The surface that the nanobody covered on this Cupin type-2 domain-containing protein, from the Terrabacteria group, ran from a proline-rich N-terminal loop across several β-strands to a short helix near the C-terminus. All structures and binding effects described here were computed, and none was measured.

Target sequence: MQIDPHTPTTKNPPEQFTGDVWLDRIAFPRDPGQRMVVAKVRFAPGARTAWHSHAHGQTLHIAEGTAWVKSRGGPKVEAHAGQTLYCPPNEQHWHGASADSFMEHLAMLDNADDPATTTTWLEHVTDDEYLTG

Starting nanobody: EVQLVESGGGVVQPGRSLRLSCAASGFTLKDNFMHWVRQAPGKGLEWIGWIYGDDFKFYNPSLKSLVTISRDDSTNTLYLQMNSLRAEDTAIYYCAREDLRTMSNAKDYWGKGTLVTVSS

Predicted complex (target, then binder):
């Protein structure tokens, strides 16, 4: 067992995000048969994902700040540090920081057999949708 | 147009060293997670490691002592140094760019590969 080398923080691309979002890698498949992906993701106030879904679901654990989360057809929900959310397989959703604070969460998910099909990205969330829910 | 072209493969004797190259065009290597991956005959893909930014590197633990990944930013070229080659290192070696948009370690561009045969 060895301590991992320092990995860089990367900025997430605007194709899938609105506002400033940063990602640190925690875990990724290294050996045959591994599927687990874990990232620490930090959102600036107002920043959020596009609508998207995950083939095998996604767990979010809020480490800092206040998150806004919404599934398609459902209400916008507020989550706080220490809370955990589970998005089931193929459920379309978005998540991000509240308008007034940075938010940081762990994102935990399993890759699909073809890693490129793990996440399906959809349209961006407009400011009106983000604010009104 | 994004292109990745591997070179430097060939037939080598066991115990020797070999350096593979991957010339990239259409994007900057330093700004991307770049991977080396190999496929031995009749086997699945085996991940070797990645390099990013100011020389951040990560290796498959089982290969860590045998390989070194490096990059020359002035020529936009990625390298894989392999030492003490064994017959089981016979494989097609690929360089690949990670698609950061997927959060899944998926690669969006692959080179054609370069064959390394370790044979007496």

Numbering is sequential along each chain and follows no antibody scheme. In the starting model, the binder's CDR2 aromatics W50, Y52, F56 and F58 lay along the target's N-terminal loop. In CDR3, E98 formed a salt bridge with target R25, while S104 and A106 rested against the helix. All substitutions were in the binder, each variant being built on the best design so far, called the reference.

M103Y was predicted to weaken binding. This CDR3 methionine had touched target A107, whereas the tyrosine reached target F17, L23, V41 and W121. Meanwhile binder F58 lost target T7 and binder S104 stopped packing against target P115, so fitting the larger ring may have cost contacts elsewhere.

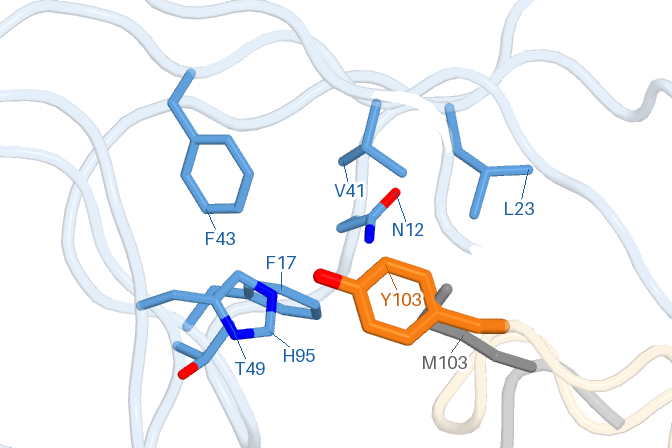
M103Y is shown with the old side chain in gray, the new one in orange, and target residues including F17, L23, V41 and H95 in blue. Throughout, dashed lines are the polar contacts of just the one model drawn; some don't hold up in repeat predictions, and the text doesn't count them.

N32Y/F56I/S104T was a far poorer predicted binder. N32 in CDR1 had made no consistent contact, but F56 had lain against target H6 and P8, and S104 had hydrogen-bonded to target N111 and P115. The variant could not be placed reliably on the target, and no single substitution could be blamed.

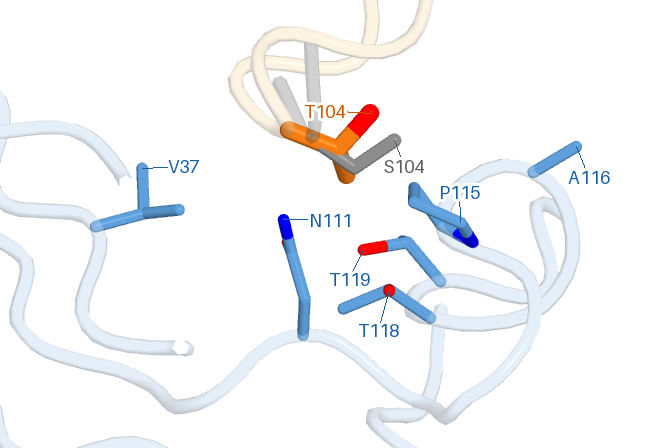
S104T is shown with target N111, P115, A116 and T118.

K57L/F58E/E98Q was also predicted to weaken binding greatly, leaving no dependable model of the complex. K57 had only grazed target P5, but F58 had sat among target D4, P5, T7, F28 and R30. A glutamate there would bring negative charge near D4, while glutamine at 98 would remove the charge paired with target R25. Either could have contributed.

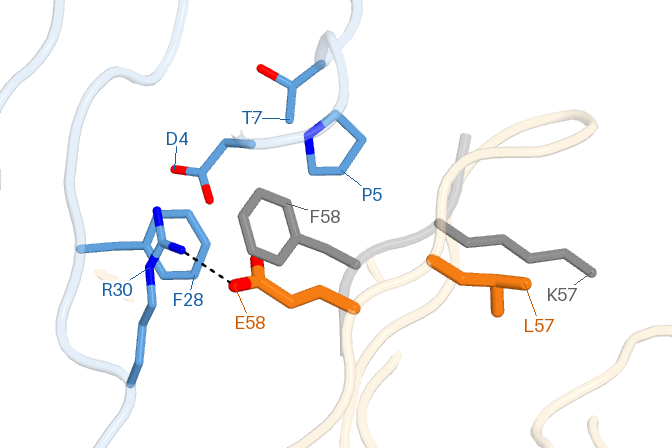
F58E and K57L are shown with target D4, P5, T7, F28 and R30.

F56I/E98D/S104T gave a poorer predicted binder. The shorter aspartate kept the salt bridge to target R25, but I56 found no lasting partner, and T104 lost the serine's hydrogen bonds and merely brushed target T119. The nanobody also shifted on the surface, and its new contacts, including a backbone hydrogen bond from framework W47 to target R30, apparently did not compensate.

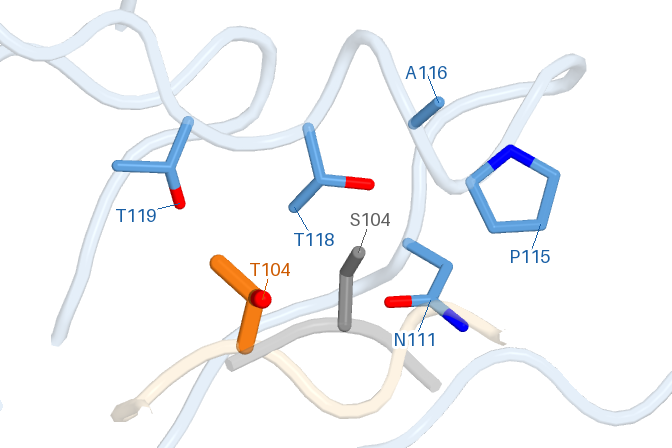
S104T is shown beside target N111, P115, T118 and T119.

E98I alone was predicted to weaken binding sharply. Isoleucine cannot pair with the guanidinium of target R25, and the model no longer settled on a convincing orientation. This suggested that the salt bridge helped anchor the whole interface.

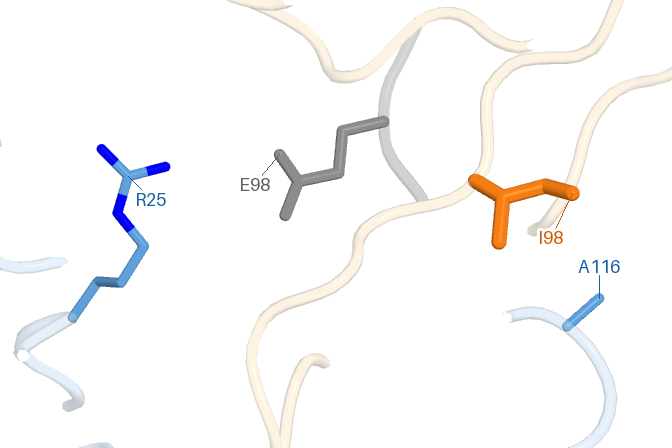
E98I is shown with target R25 and A116.

F58L/M103Y/N105F was predicted to strengthen binding and replaced the starting design as the reference. L58 retained target D4, P5 and F28 while giving up T7 and R30. Y103 nestled against target F17, L23, V41 and L109 and hydrogen-bonded to H95. Where binder N105 had skimmed the surface, phenylalanine engaged target L23, R25, F28 and V37, a largely nonpolar patch suited to a ring. Since M103Y alone had been unfavorable, the gain presumably depended on one or both of its companions.

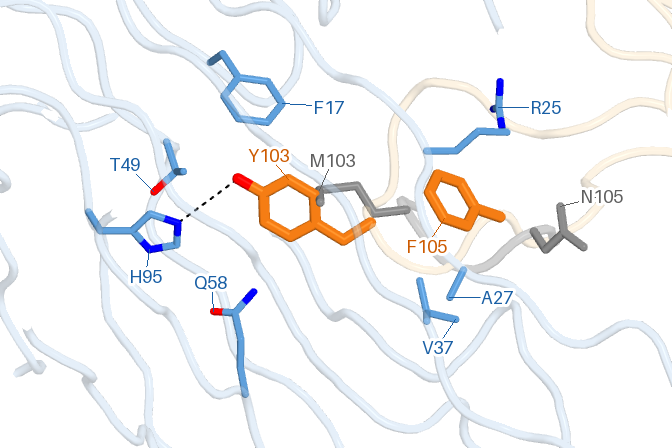
M103Y and N105F are shown with target F17, R25, V37 and H95.

F33Q/F56Y/R101Q was a much poorer predicted binder than this new reference. F33 in CDR1 had contacted target T10 and R25, F56 had met target P8, and R101 had leaned on target Q16. Losing the ring beside the salt-bridged arginine may have mattered, but there was no trustworthy complex in which to check.

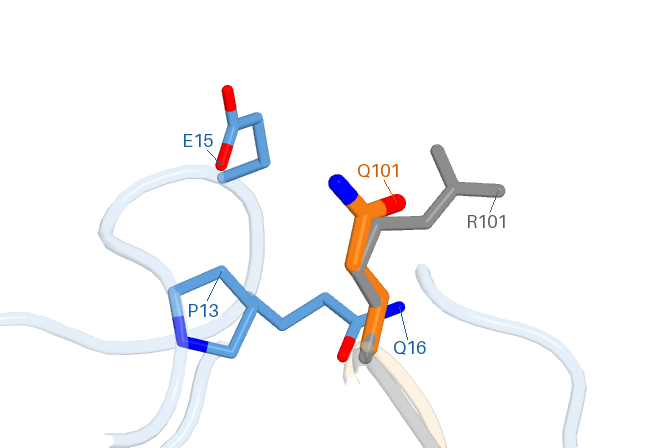
R101Q is shown with target P13, E15 and Q16.

W50N/K57T/T102V made a better predicted binder and was carried forward. The substituted residues made little contact themselves: N50 gave up the tryptophan's packing against target T7, T57 still grazed target P5, and V102 lightly touched target Q16 and W121. Binder F56, however, now spread across target P5, H6 and T7 as well as P8. Removing the bulky tryptophan may have let CDR2 settle against that loop, although this substitution was not tested alone.

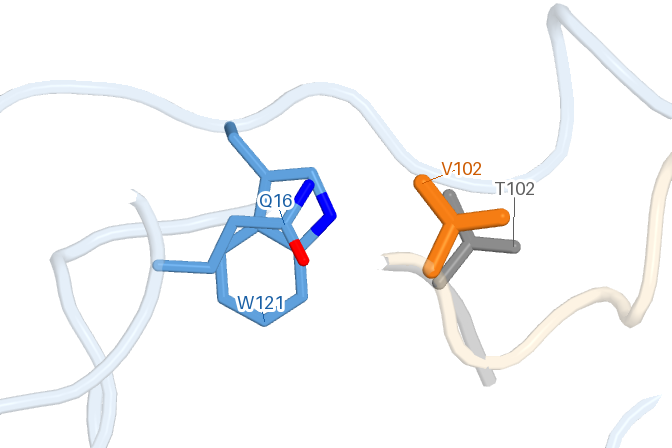
T102V is shown with target Q16 and W121.

Y52F/F56I/A106I was predicted to weaken binding severely. Without its hydroxyl, residue 52 lost target T10, and both it and I56 were left with only target P8. The larger I106 added target T118, but binder S104 lost that same residue and its backbone hydrogen bond to target N111. Both ends of the interface seemed to have loosened.

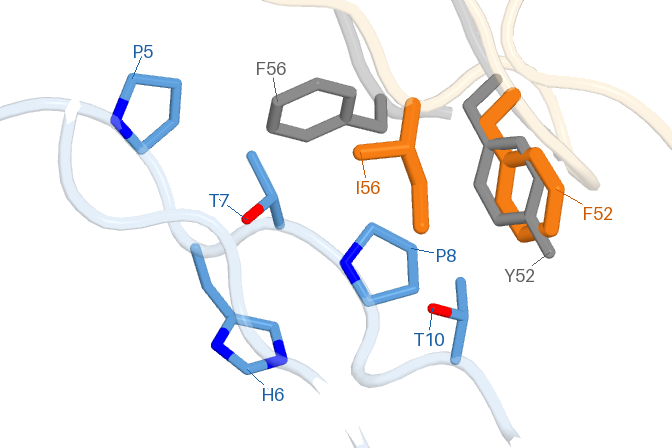
F56I and Y52F are shown with target P5, H6, T7, P8 and T10.

F56I on its own yielded a poorer predicted binder. The phenylalanine had covered the target from P5 through P8, whereas isoleucine reached only P8. Both are hydrophobic, so the broad, flat shape of the ring was probably what suited this loop.

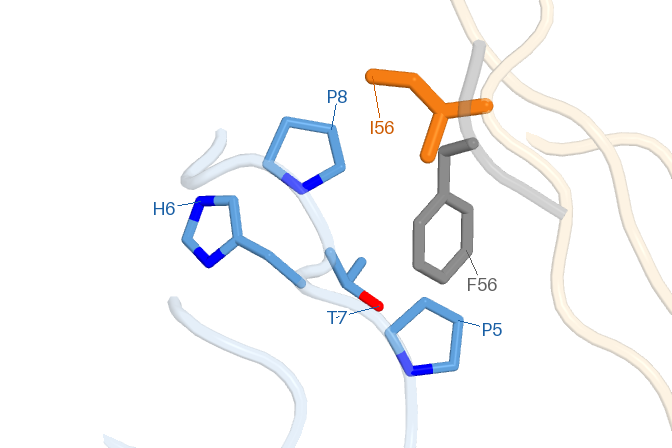
F56I is shown against target P5, H6, T7 and P8.

F56M/L58G/S104T was predicted to weaken binding by a wide margin, and no credible bound arrangement emerged. It removed the ring at 56 and the leucine that had covered target D4, P5 and F28, and added a branched side chain beside the target's helix. Lost CDR2 packing was a plausible cause, though not an isolated one.

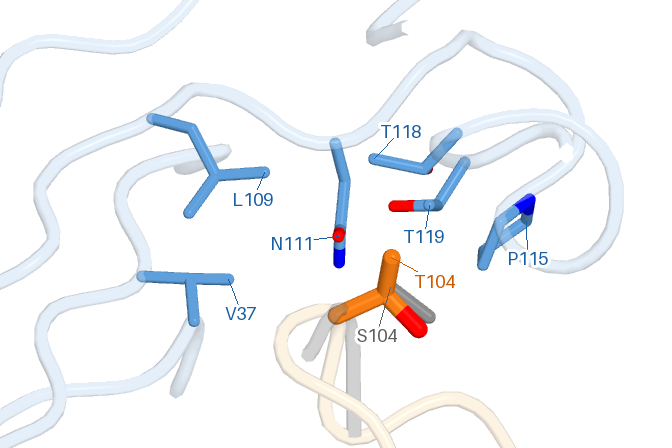
S104T is shown with target L109, N111, P115 and T118.

N50W/E98D/A106W was a poorer predicted binder. The restored W50 met target T7 and R25, D98 kept the salt bridge, and W106 packed only against target P115, as alanine had. Although binder V102 gained contacts, F33 lost target T7 and R25, and F56 lost target P5. The tryptophan at 50 may have competed with these neighbors for the same surface.

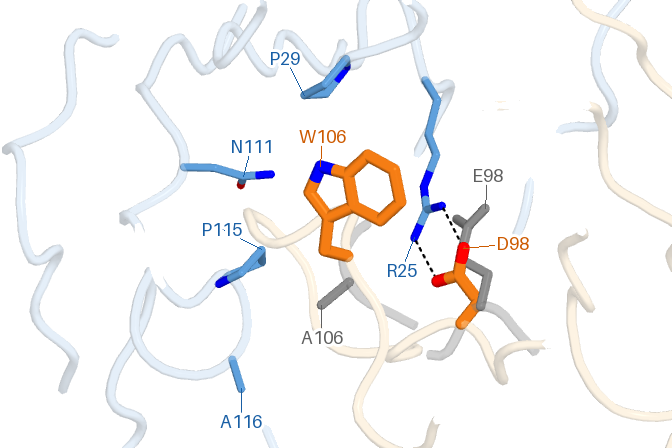
A106W and E98D are shown with target R25, P29, P115 and A116.

K107L was predicted to strengthen binding and became the reference. Neither lysine nor leucine at this CDR3 position held any steady contact with the target, so direct contacts did not explain the result. The loop may have been reseated: binder V102 gained target F17 and L23, and Y103 gained target H52. Some contacts elsewhere disappeared, including the hydrogen bond from binder N60 to target D31.

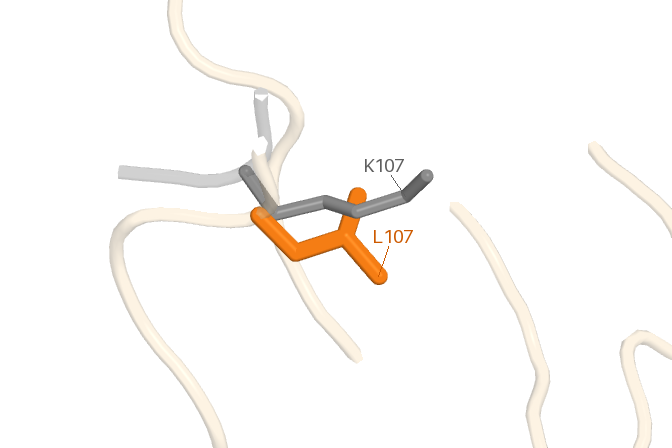
K107L is shown with no target residue near enough to be drawn.

F56N/E98Y/L100D was a far poorer predicted binder, with no reliable placement on the target. It took away both the ring on the target's N-terminal loop and the charge facing target R25, and earlier single substitutions suggested that each was costly to lose. L100 had only brushed target P13 and Q16, and the effect of aspartate there could not be separated.

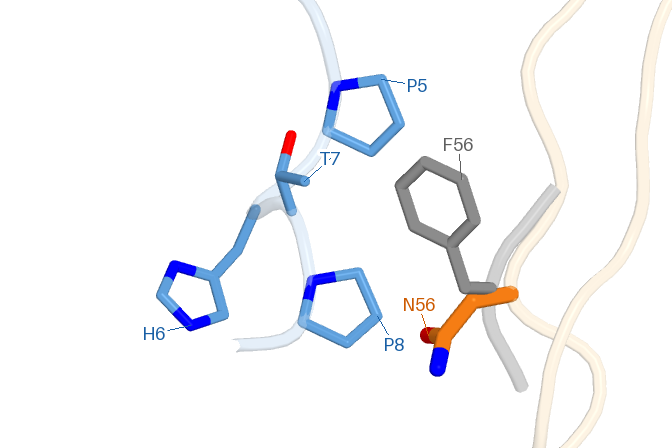
F56N is shown with target P5, H6, T7 and P8, with the variant laid onto the earlier design's pose.

E98L was predicted to weaken binding drastically. As with isoleucine, a nonpolar side chain could not form the salt bridge to target R25, and the bound orientation became uncertain. The packing gained since the start apparently could not stand in for that charge pair.

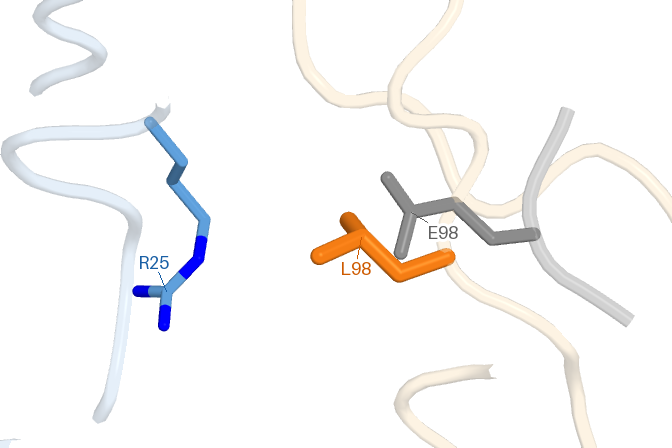
E98L is shown with target R25.

The best design was therefore the reference established by K107L, carrying W50N/K57T/F58L/T102V/M103Y/N105F/K107L. It was a far better predicted binder than the starting nanobody, and its interface was modelled with confidence.

Final nanobody: EVQLVESGGGVVQPGRSLRLSCAASGFTLKDNFMHWVRQAPGKGLEWIGNIYGDDFTLYNPSLKSLVTISRDDSTNTLYLQMNSLRAEDTAIYYCAREDLRVYSFALDYWGKGTLVTVSS

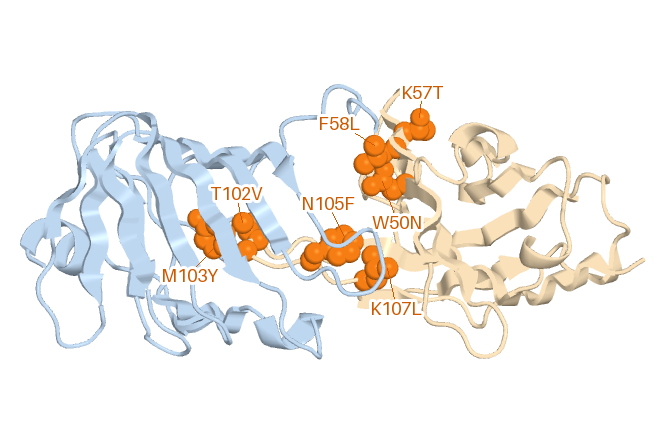
The final complex is shown with the target in pale blue, the binder in pale orange, and side chains that differ from the start as orange spheres.

For this target, the predictions most clearly favored an acidic residue at binder position 98, facing target R25. Every uncharged replacement came with a large predicted loss, and aspartate kept the bridge but appeared only in poorer combinations, leaving glutamate as the best-supported choice. Along the target's N-terminal loop they favored phenylalanine at 56, accompanied by F33, Y52 and a hydrophobic residue at 58, where leucine sufficed.

In CDR3, the favored design put V102 against target F17 and L23, and F105 against target F28 and P29. Its Y103 lay among the target's histidines, hydrogen-bonding to H95 and H105. These residues, like the smaller N50, arrived in groups and were supported only in combination, whereas leucine at 107 improved predicted binding by itself, apparently indirectly. The changes to avoid were removing the charge at 98 or the ring at 56 and, less certainly because they were never tested alone, glutamate or glycine at 58, threonine at 104 and added bulk at 106.